# A nanobody against a glutaredoxin domain-containing protein

The target was a glutaredoxin domain-containing protein from Gammaproteobacteria.

Target sequence: MSDITIYSRTPCGYCSLAKRLLKDRGLAFHEVDLTTQSNIERELVTRTGQRTVPQIFIGDRFIGGYTELALLIRDGRLTSMLAG

Starting nanobody sequence: QVQLVESGGGSVQAGGSLRLSCAASGTTVSHLNMGWFRQAPGKEREGVAALNTIRDEPYYADSVKGRFTVSLDNAKNTVYLQMNSLKPEDTALYYCAAADYFSRRPFDEDRYKYWGQGTQVTVSA

The two are predicted to dock like this:
């Protein structure tokens, strides 16, 4: 079992689109809104090397942002990555 | 357990070509960020090529751009490095590596969790 985590800000169009993609497929996710969480944001940027949002994880695995999520869904690969 | 096994190394004259292979077992290469690194005698190991398998995007070191091509064969669970127009300065031990971390820094060695033992490439003048 692997959990999906989305690191987001408000407002953020691509964050909303990423969450919508997951909701449309009935997939649960944990959201961490960075707008009010500056210490978590600093830790995330150190971890991934990126300041942009959304930042999407499957377990500890950093997948990228909206584009990467959309590609995994389009190509039918998201389910297998969640399983393993 | 994950294993990466390189093959295809050898000796070639300058201007020649070689294709390196990295066969994976215990994992699916299209679920990983795949990279090729090399270490020449007396030098630090450096990134050569990488493939973001989610985006299908290759990255190349400036020293090899236009001469080397990274590619993936899903059916064989194998990553290739096609090396054309080889130069003596390409002489090195070449490593295949894999990361389950898709970041914008494809040559950050600390992100690569799995490594092969390396295959020697020797380019003579």
């Amino acid at each position: 079992m692997s959990d999906i985590t989305i690191y987001s800000r408000t407002p953020c169009g691509y964050c909303s689109l990423a969450k919508r993609l997951l909701k449309d497929r009935g997939l649960a996710f944990h959201e961490v809104d960075l707008t009010t969480q500056s210490n978590i944001e600093r830790e995330l940027v150190t971890r991934t090397g990126q300041r942009t949002v959304p930042q999407i994880f499957i377990g500890d695995r950093f997948i990228g942002g909206y584009t990467e999520l959309a590609l995994l869904i389009r190509d039918g690969r998201l389910t297998s990555m969640l399983a393993g | 357990q994950v294993q990466l096994v390189e093959s295809g190394g050898g000796s070639v004259q300058a201007g020649g070509s070689l294709r390196l292979s990295c066969a994976a077992s215990g994992t699916t290469v299209s679920h990983l960020n795949m990279g090729w690194f090399r270490q020449a005698p007396g030098k630090e190991r450096e990134g050569v090529a990488a493939l973001n398998t989610i985006r299908d995007e290759p990255y190349y070191a400036d020293s090899v751009k236009g001469r080397f091509t990274v590619s993936l064969d899903n059916a064989k669970n194998t990553v290739y490095l096609q090396m054309n127009s080889l130069k003596p300065e390409d002489t090195a031990l070449y490593y295949c590596a894999a990361a389950d971390y898709f970041s914008r820094r494809p040559f950050d060695e600390d992100r690569y969790k799995y490594w092969g033992q390396g295959t020697q490439v020797t380019v003579s003048a």

All structures and binding outcomes described here were predicted by computation, not measured in a laboratory.

## CDR1 and CDR3 along the target's strand

The first variant combined H31L, Y101S and D108S (numbering is sequential along each chain). In CDR1, His31 had hydrogen-bonded to target Ser80 and rested against Ser80 and Met81. In CDR3, Tyr101 had lain against target Phe62, while Asp108 had no lasting contact. With these edits, the modelled complex seemed more tightly bound, and the variant became the running best.

The binder shifted, bringing its Leu32 against target Ile63 and Met81 and moving its Ser30 backbone hydrogen bond from target Arg77 to Arg61. Leu31 and Ser101 only grazed the target, and Ser108 stayed clear. The new seating may explain the gain, but no single edit could be credited.

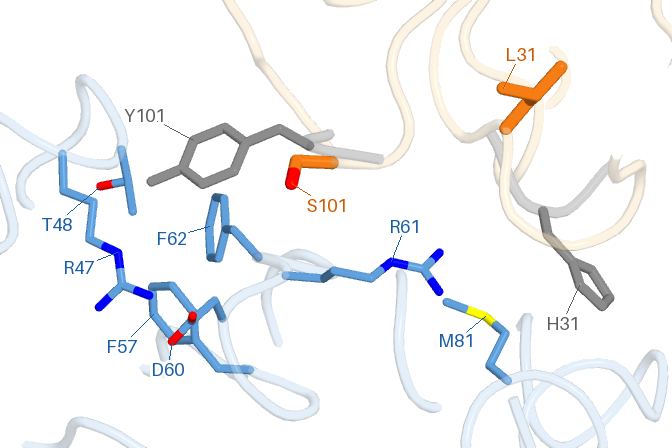
Y101S and H31L near target Arg61, Phe62 and Met81, with old side chains in gray, new ones in orange and target residues in blue. Dashes in these pictures mark polar contacts in a single prediction; the text goes by what most predictions agree on, which may be fewer bonds.

The binder was next changed by S103G, at a CDR3 serine with no stable partner on the target. What followed for predicted binding was enhancement, and the edit was carried into the running best.

Gly103 brushed target Thr48 and Phe62, and the binder moved again. Its Ser30 returned to target Arg77 and its Leu32 let go, while its Leu31 settled against target Arg77 and made a backbone hydrogen bond to Arg61. Glycine's small size and backbone freedom probably allowed a better fit.

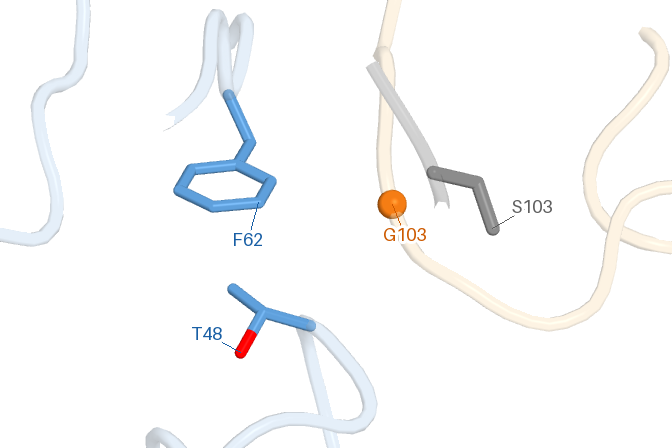
S103G beside target Thr48 and Phe62.

S101Y restored tyrosine where the binder's serine now hydrogen-bonded to the backbone of target Phe62. The prediction was a large regression from the running best.

Tyr101 lay across target Phe62, Ile63, Gly64 and Glu68 and hydrogen-bonded to Glu68. However, binder Leu31 lost target Ser80, and binder Ile54 lost target Leu71 and Met81. The ring apparently gained its own contacts at the expense of packing by the other loops.

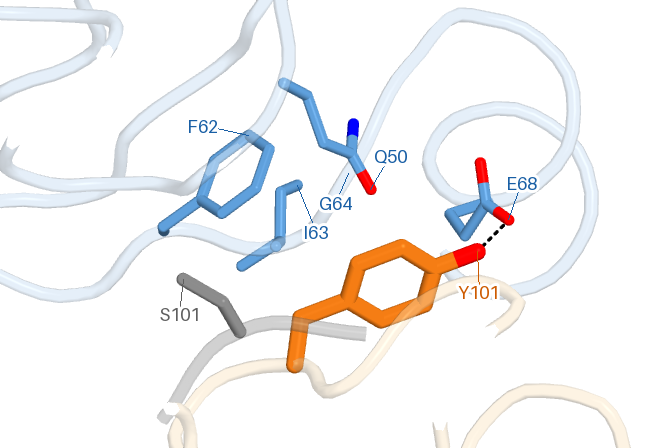
S101Y near target Phe62, Ile63, Gly64 and Glu68, with the old binder laid onto the new pose.

## CDR2 and CDR3 between strand and helices

T53W enlarged a CDR2 residue whose backbone had hydrogen-bonded to target Arg77. Introduced into the binder, it gave a predicted affinity that was severely compromised. The variant could not be placed reliably on the target, so contacts offered no explanation. The indole may simply have been too bulky.

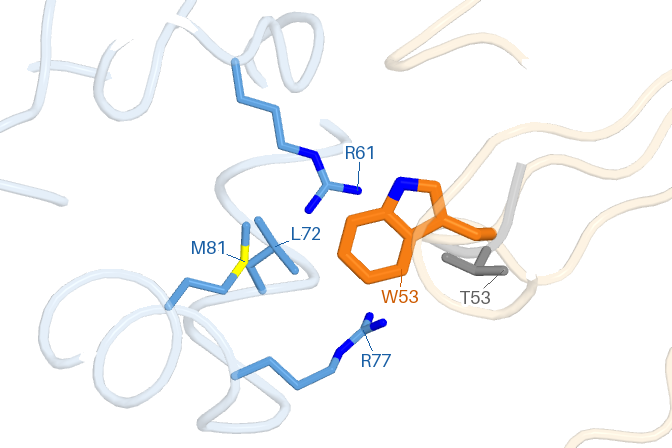
T53W with target Arg61, Leu72, Arg77 and Met81.

F102H altered the CDR3 residue that paired its backbone with target Phe62 and laid its ring against Ile63. With this edit, the modelled complex seemed far more loosely bound. No dependable arrangement emerged, but a smaller, more polar ring would plausibly cover the target's hydrophobic Ile63 less well.

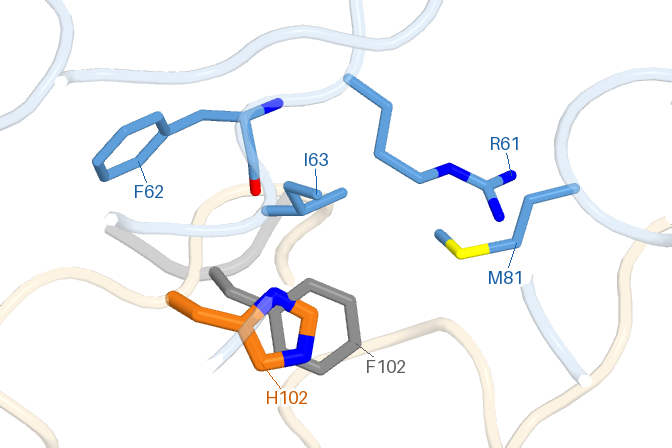
F102H with target Arg61, Phe62, Ile63 and Met81.

The binder was then changed by S101G, removing the side chain that hydrogen-bonded to the backbone of target Phe62. What followed for computed binding was severe impairment.

Gly101 only skimmed that residue, and binder Arg104 came away from target Gly49. Together with the tyrosine result, this suggested that serine was small enough to fit while still offering a useful hydroxyl.

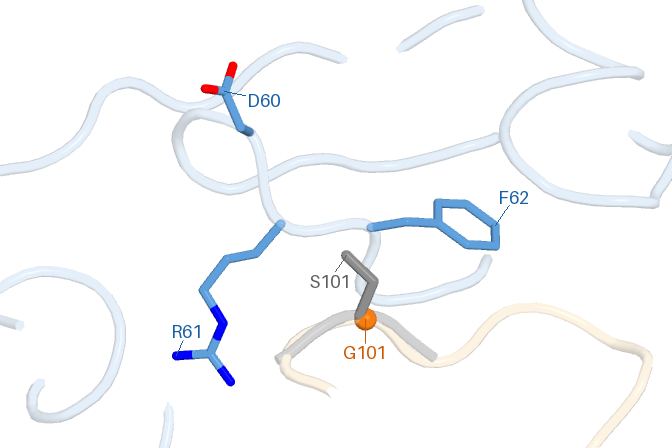
S101G beside target Asp60, Arg61 and Phe62.

F102W put a larger aromatic group in place of the ring resting on target Ile63. The prediction was essentially no change from the running best, which kept phenylalanine.

Trp102 preserved the backbone pairing with target Phe62 and touched Arg61 and Met81 as well as Ile63. Meanwhile, binder Ile54 lost target Met81, and binder Ser101 lost its hydrogen bond. The broader packing seemed to repay those losses and no more.

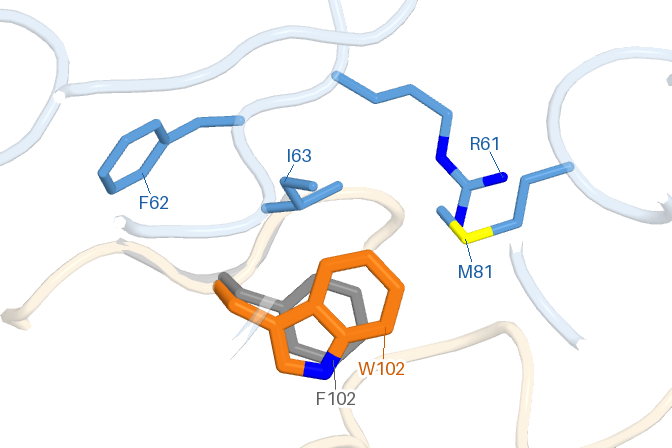
F102W among target Arg61, Phe62, Ile63 and Met81.

I54Y replaced a CDR2 isoleucine that nestled among target Ile63, Glu68, Leu71, Leu72 and Met81, with its backbone hydrogen-bonded to Arg77. The edit gave an expected affinity that was greatly compromised. The model found no convincing bound structure. This largely hydrophobic hollow probably could not accommodate a long, rigid ring with a polar tip.

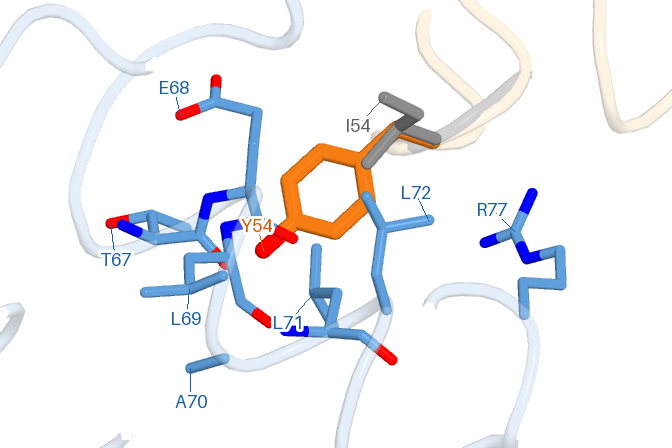
I54Y near target Glu68, Leu71, Leu72 and Arg77, with the variant laid onto the earlier design's pose.

## CDR1 and CDR2 around target Arg77 and Met81

L31N, I54L and F102L came together. Binder Leu31 had leaned on target Arg77, Ser80 and Met81, binder Ile54 had filled the hollow, and binder Phe102 had covered target Ile63. With these edits, the predicted complex seemed much more loosely bound.

Its geometry was too uncertain to interpret. Disturbing hydrophobic contacts in all three loops may have been too much, although the share of each edit remained unknown.

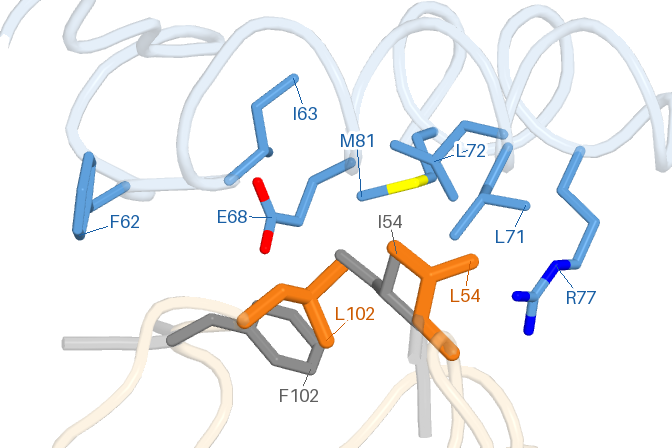
I54L and F102L with target Phe62, Ile63, Leu71, Leu72 and Met81.

The binder was changed by L31Q alone, at the leucine that touched target Arg77, Ser80 and Met81 and bonded through its backbone to Arg61. What followed for predicted binding was impairment.

Gln31 kept the backbone bond but lost the packing. Binder Ile54 and Ser101 lost their hydrogen bonds, and binder Arg104 left target Gly49. A polar amide seemed less able than leucine to hold the binder in place.

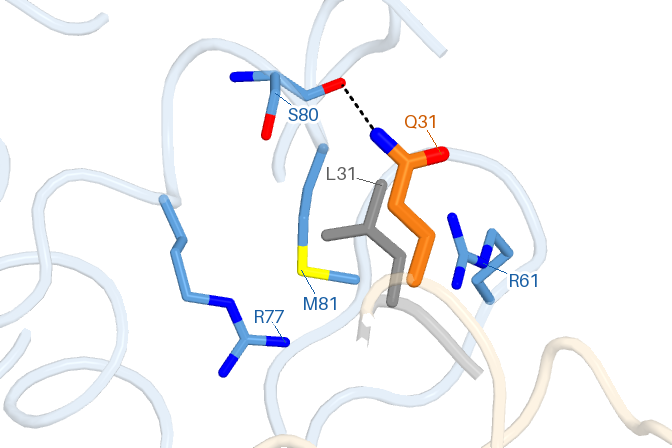
L31Q with target Arg61, Arg77, Ser80 and Met81.

Another variant joined M34W, I54L and S101F. In the binder, Met34 of CDR1 had made no persistent target contact, Ile54 had occupied the hollow, and Ser101 had bonded to target Phe62. The computed result was a steep regression from the running best.

No trustworthy structure was obtained. Phenylalanine at binder position 101 may have repeated tyrosine's problem, but the other edits could also have contributed.

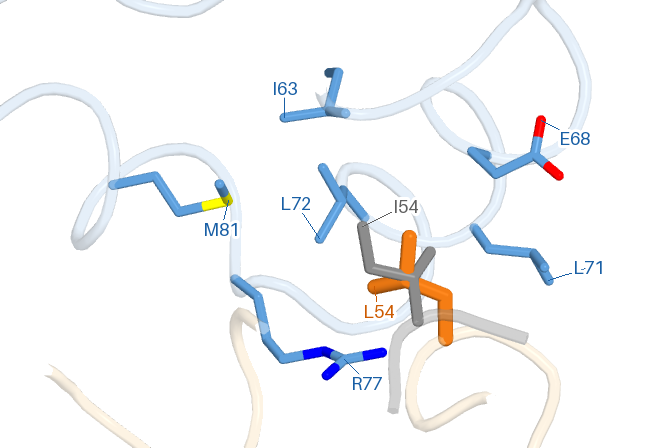
I54L with target Ile63, Glu68, Leu71, Leu72 and Met81.

T53V exchanged a hydroxyl for a methyl group on the binder residue whose backbone bonded to target Arg77. This gave a predicted affinity that was badly compromised.

Val53 made only glancing contact with that arginine. Binder Ser30 lost its bond to it too, and binder Leu31 lifted off target Arg77 and Ser80. Since valine is about the size of threonine, bulk alone could not explain this position. Threonine's hydroxyl may have helped to organize the neighboring loops.

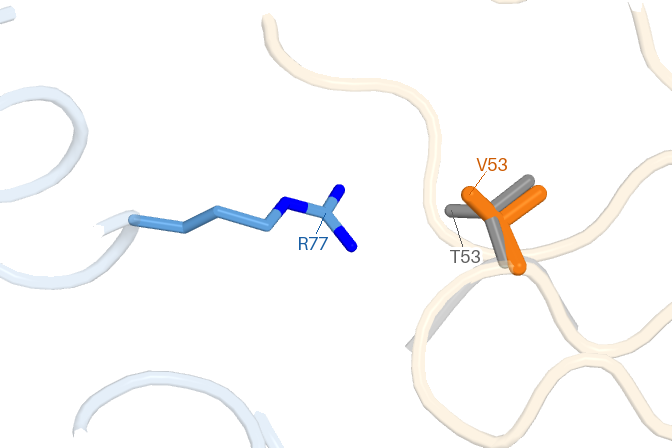
T53V beside target Arg77.

L31W enlarged the CDR1 side chain lying against target Arg77, Ser80 and Met81. With this edit, the modelled complex seemed far more loosely bound.

Trp31 touched target Arg61, Ser80, Met81 and Gly84 but lost the backbone bond to Arg61. Binder Ile54 gave up its bond to target Arg77 and its contacts with Leu71 and Met81. The large ring probably displaced CDR2, suggesting that size mattered here as well as hydrophobicity.

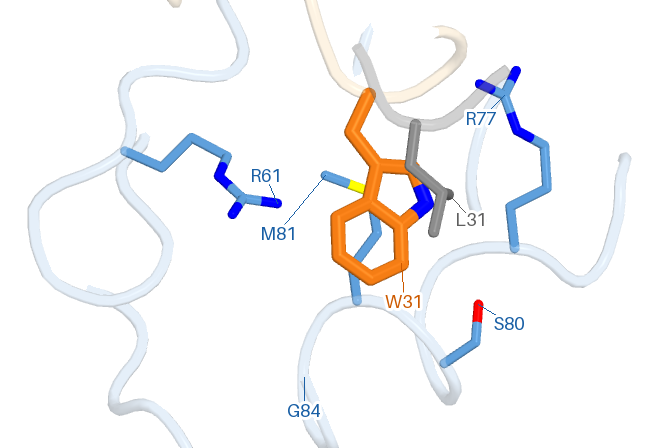
L31W with target Arg61, Arg77, Ser80, Met81 and Gly84.

The binder was changed by L31D, placing a negative charge where leucine had met target Arg77, Ser80 and Met81. What followed for expected binding was impairment.

Asp31 formed a salt bridge with target Arg77 and kept the backbone bond to Arg61. Leucine's packing disappeared, however, along with hydrogen bonds from binder Ile54, Ser101 and Arg105. Charged groups must shed water to pair, and this salt bridge apparently did not cover the losses.

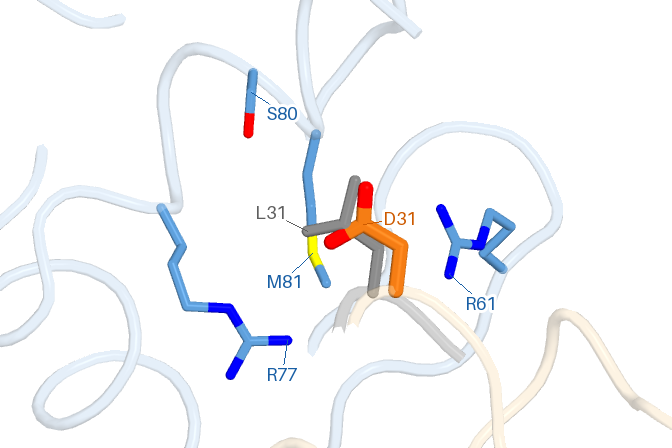
L31D with target Arg61, Arg77, Ser80 and Met81.

## CDR3 near target Thr46 to Gln50, and the other loops

S108R lengthened a CDR3 residue that had no regular contact with the target. The prediction showed no appreciable change from the running best, so serine stayed.

Arg108 hydrogen-bonded to the backbone of target Thr46, and binder Arg111 gained contact with target Thr48, but binder Arg104 lost its bond to target Gln50. These changes probably cancelled out.

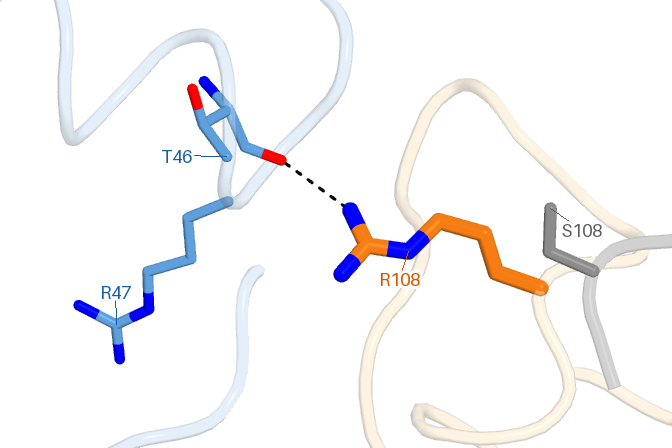
S108R beside target Thr46 and Arg47.

L31H, S101Y and G103S restored three starting residues. Binder Leu31 had engaged target Arg61, Arg77, Ser80 and Met81, binder Ser101 had bonded to target Phe62, and binder Gly103 had brushed target Thr48 and Phe62. Together, the edits gave a computed affinity that was severely compromised.

His31 kept only target Ser80 and Met81, Tyr101 rested on target Phe62 without the hydrogen bond, and Ser103 grazed target Thr48 and Gln50. Binder Ile54 and Asp100 lost their backbone bonds to target Arg77 and Arg61, respectively. Because D108S was still present, it seemed insufficient by itself to explain the earlier gains.

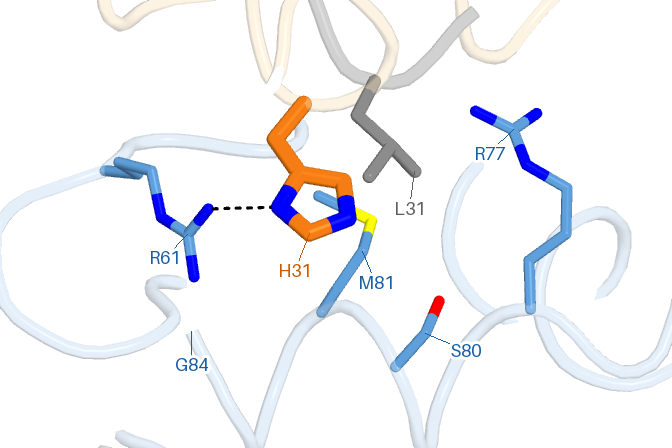
L31H with target Arg61, Arg77, Ser80 and Met81.

L31F, T53R and R104H altered all three loops. Binder Leu31 and Thr53 had both engaged target Arg77. Binder Arg104 had paired backbones with target Thr48, lain along Gly49 and Gln50, and hydrogen-bonded to Gln50. With these edits, the predicted complex seemed much more loosely bound.

No reliable placement was found. Tryptophan had already fared poorly at binder positions 31 and 53, so bulk there was a plausible cause, and the effect of R104H could not be separated.

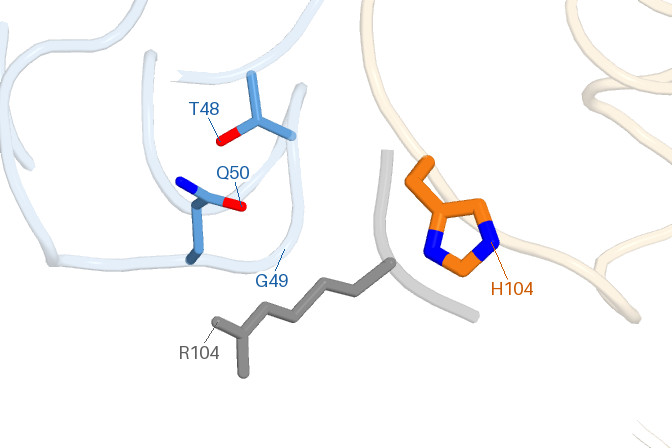
R104H near target Thr48, Gly49 and Gln50, with the variant laid onto the earlier design's pose.

The binder was changed by R104G, removing the side chain that ran along target Gly49 and bonded to Gln50. What followed for predicted binding was enhancement, and the variant became the running best.

Gly104 kept only the backbone pairing with target Thr48, and binder Arg105 lost its bond to target Thr46. The contacts therefore did not explain the gain. Glycine may have eased strain in the loop or avoided the cost of immobilizing a long, charged side chain.

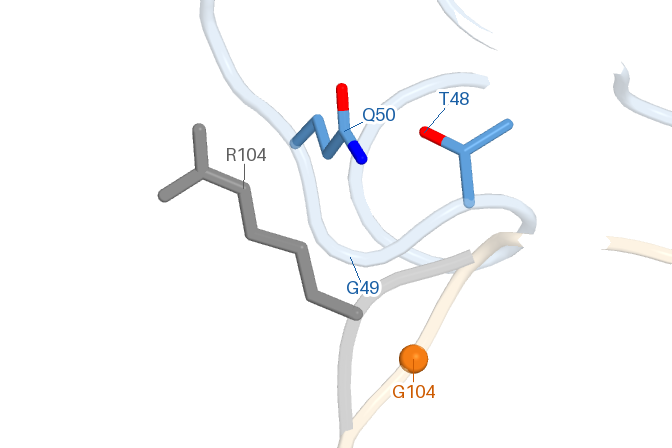
R104G beside target Thr48, Gly49 and Gln50.

## The whole interface

The best design overall carried H31L, Y101S, S103G, R104G and D108S. It was predicted to bind far better than the starting nanobody, with moderate confidence in the modelled interface.

Final sequence: QVQLVESGGGSVQAGGSLRLSCAASGTTVSLLNMGWFRQAPGKEREGVAALNTIRDEPYYADSVKGRFTVSLDNAKNTVYLQMNSLKPEDTALYYCAAADSFGGRPFSEDRYKYWGQGTQVTVSA

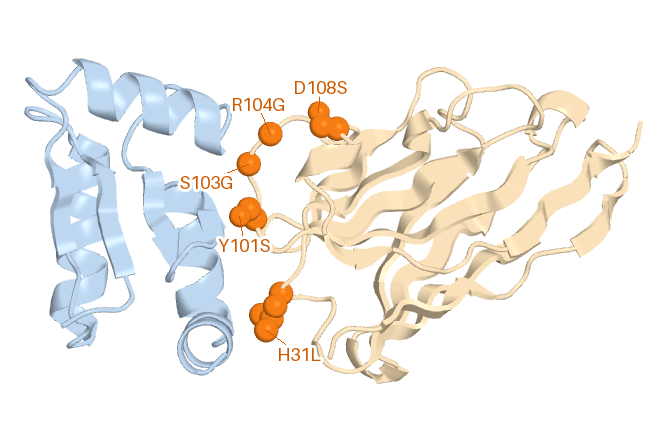
The final complex, with the target in pale blue, the binder in pale orange and side chains that differ from the start as orange spheres.

The predictions favored a binder that gripped this target largely through its own backbone. Binder Ser30, Thr53 and Ile54 bonded this way to target Arg77, binder Leu31 and Asp100 to target Arg61, binder Phe102 to target Phe62, and binder Gly104 to target Thr48. The salt bridge from binder Arg55 to target Glu68 and the bond from binder Arg111 to the backbone of target Arg47 were also present, though neither was tested by an edit.

Among binder side chains, the predictions favored medium-sized aliphatic residues at 31 and 54, represented by leucine and isoleucine, and a hydrophobic aromatic ring at 102, where phenylalanine and tryptophan did about equally well. They preferred small hydroxyl-bearing residues at 53 (threonine) and 101 (serine), and glycine at 103 and 104. Position 108 accepted serine or arginine.

The choices to avoid, according to the predictions, were large rings at binder positions 31, 53, 54 and 101, polar replacements at 31 and 102, and loss of the hydroxyl at 53 or 101. A new contact was not enough when it came at the expense of the packing and hydrogen bonds that the three loops already made.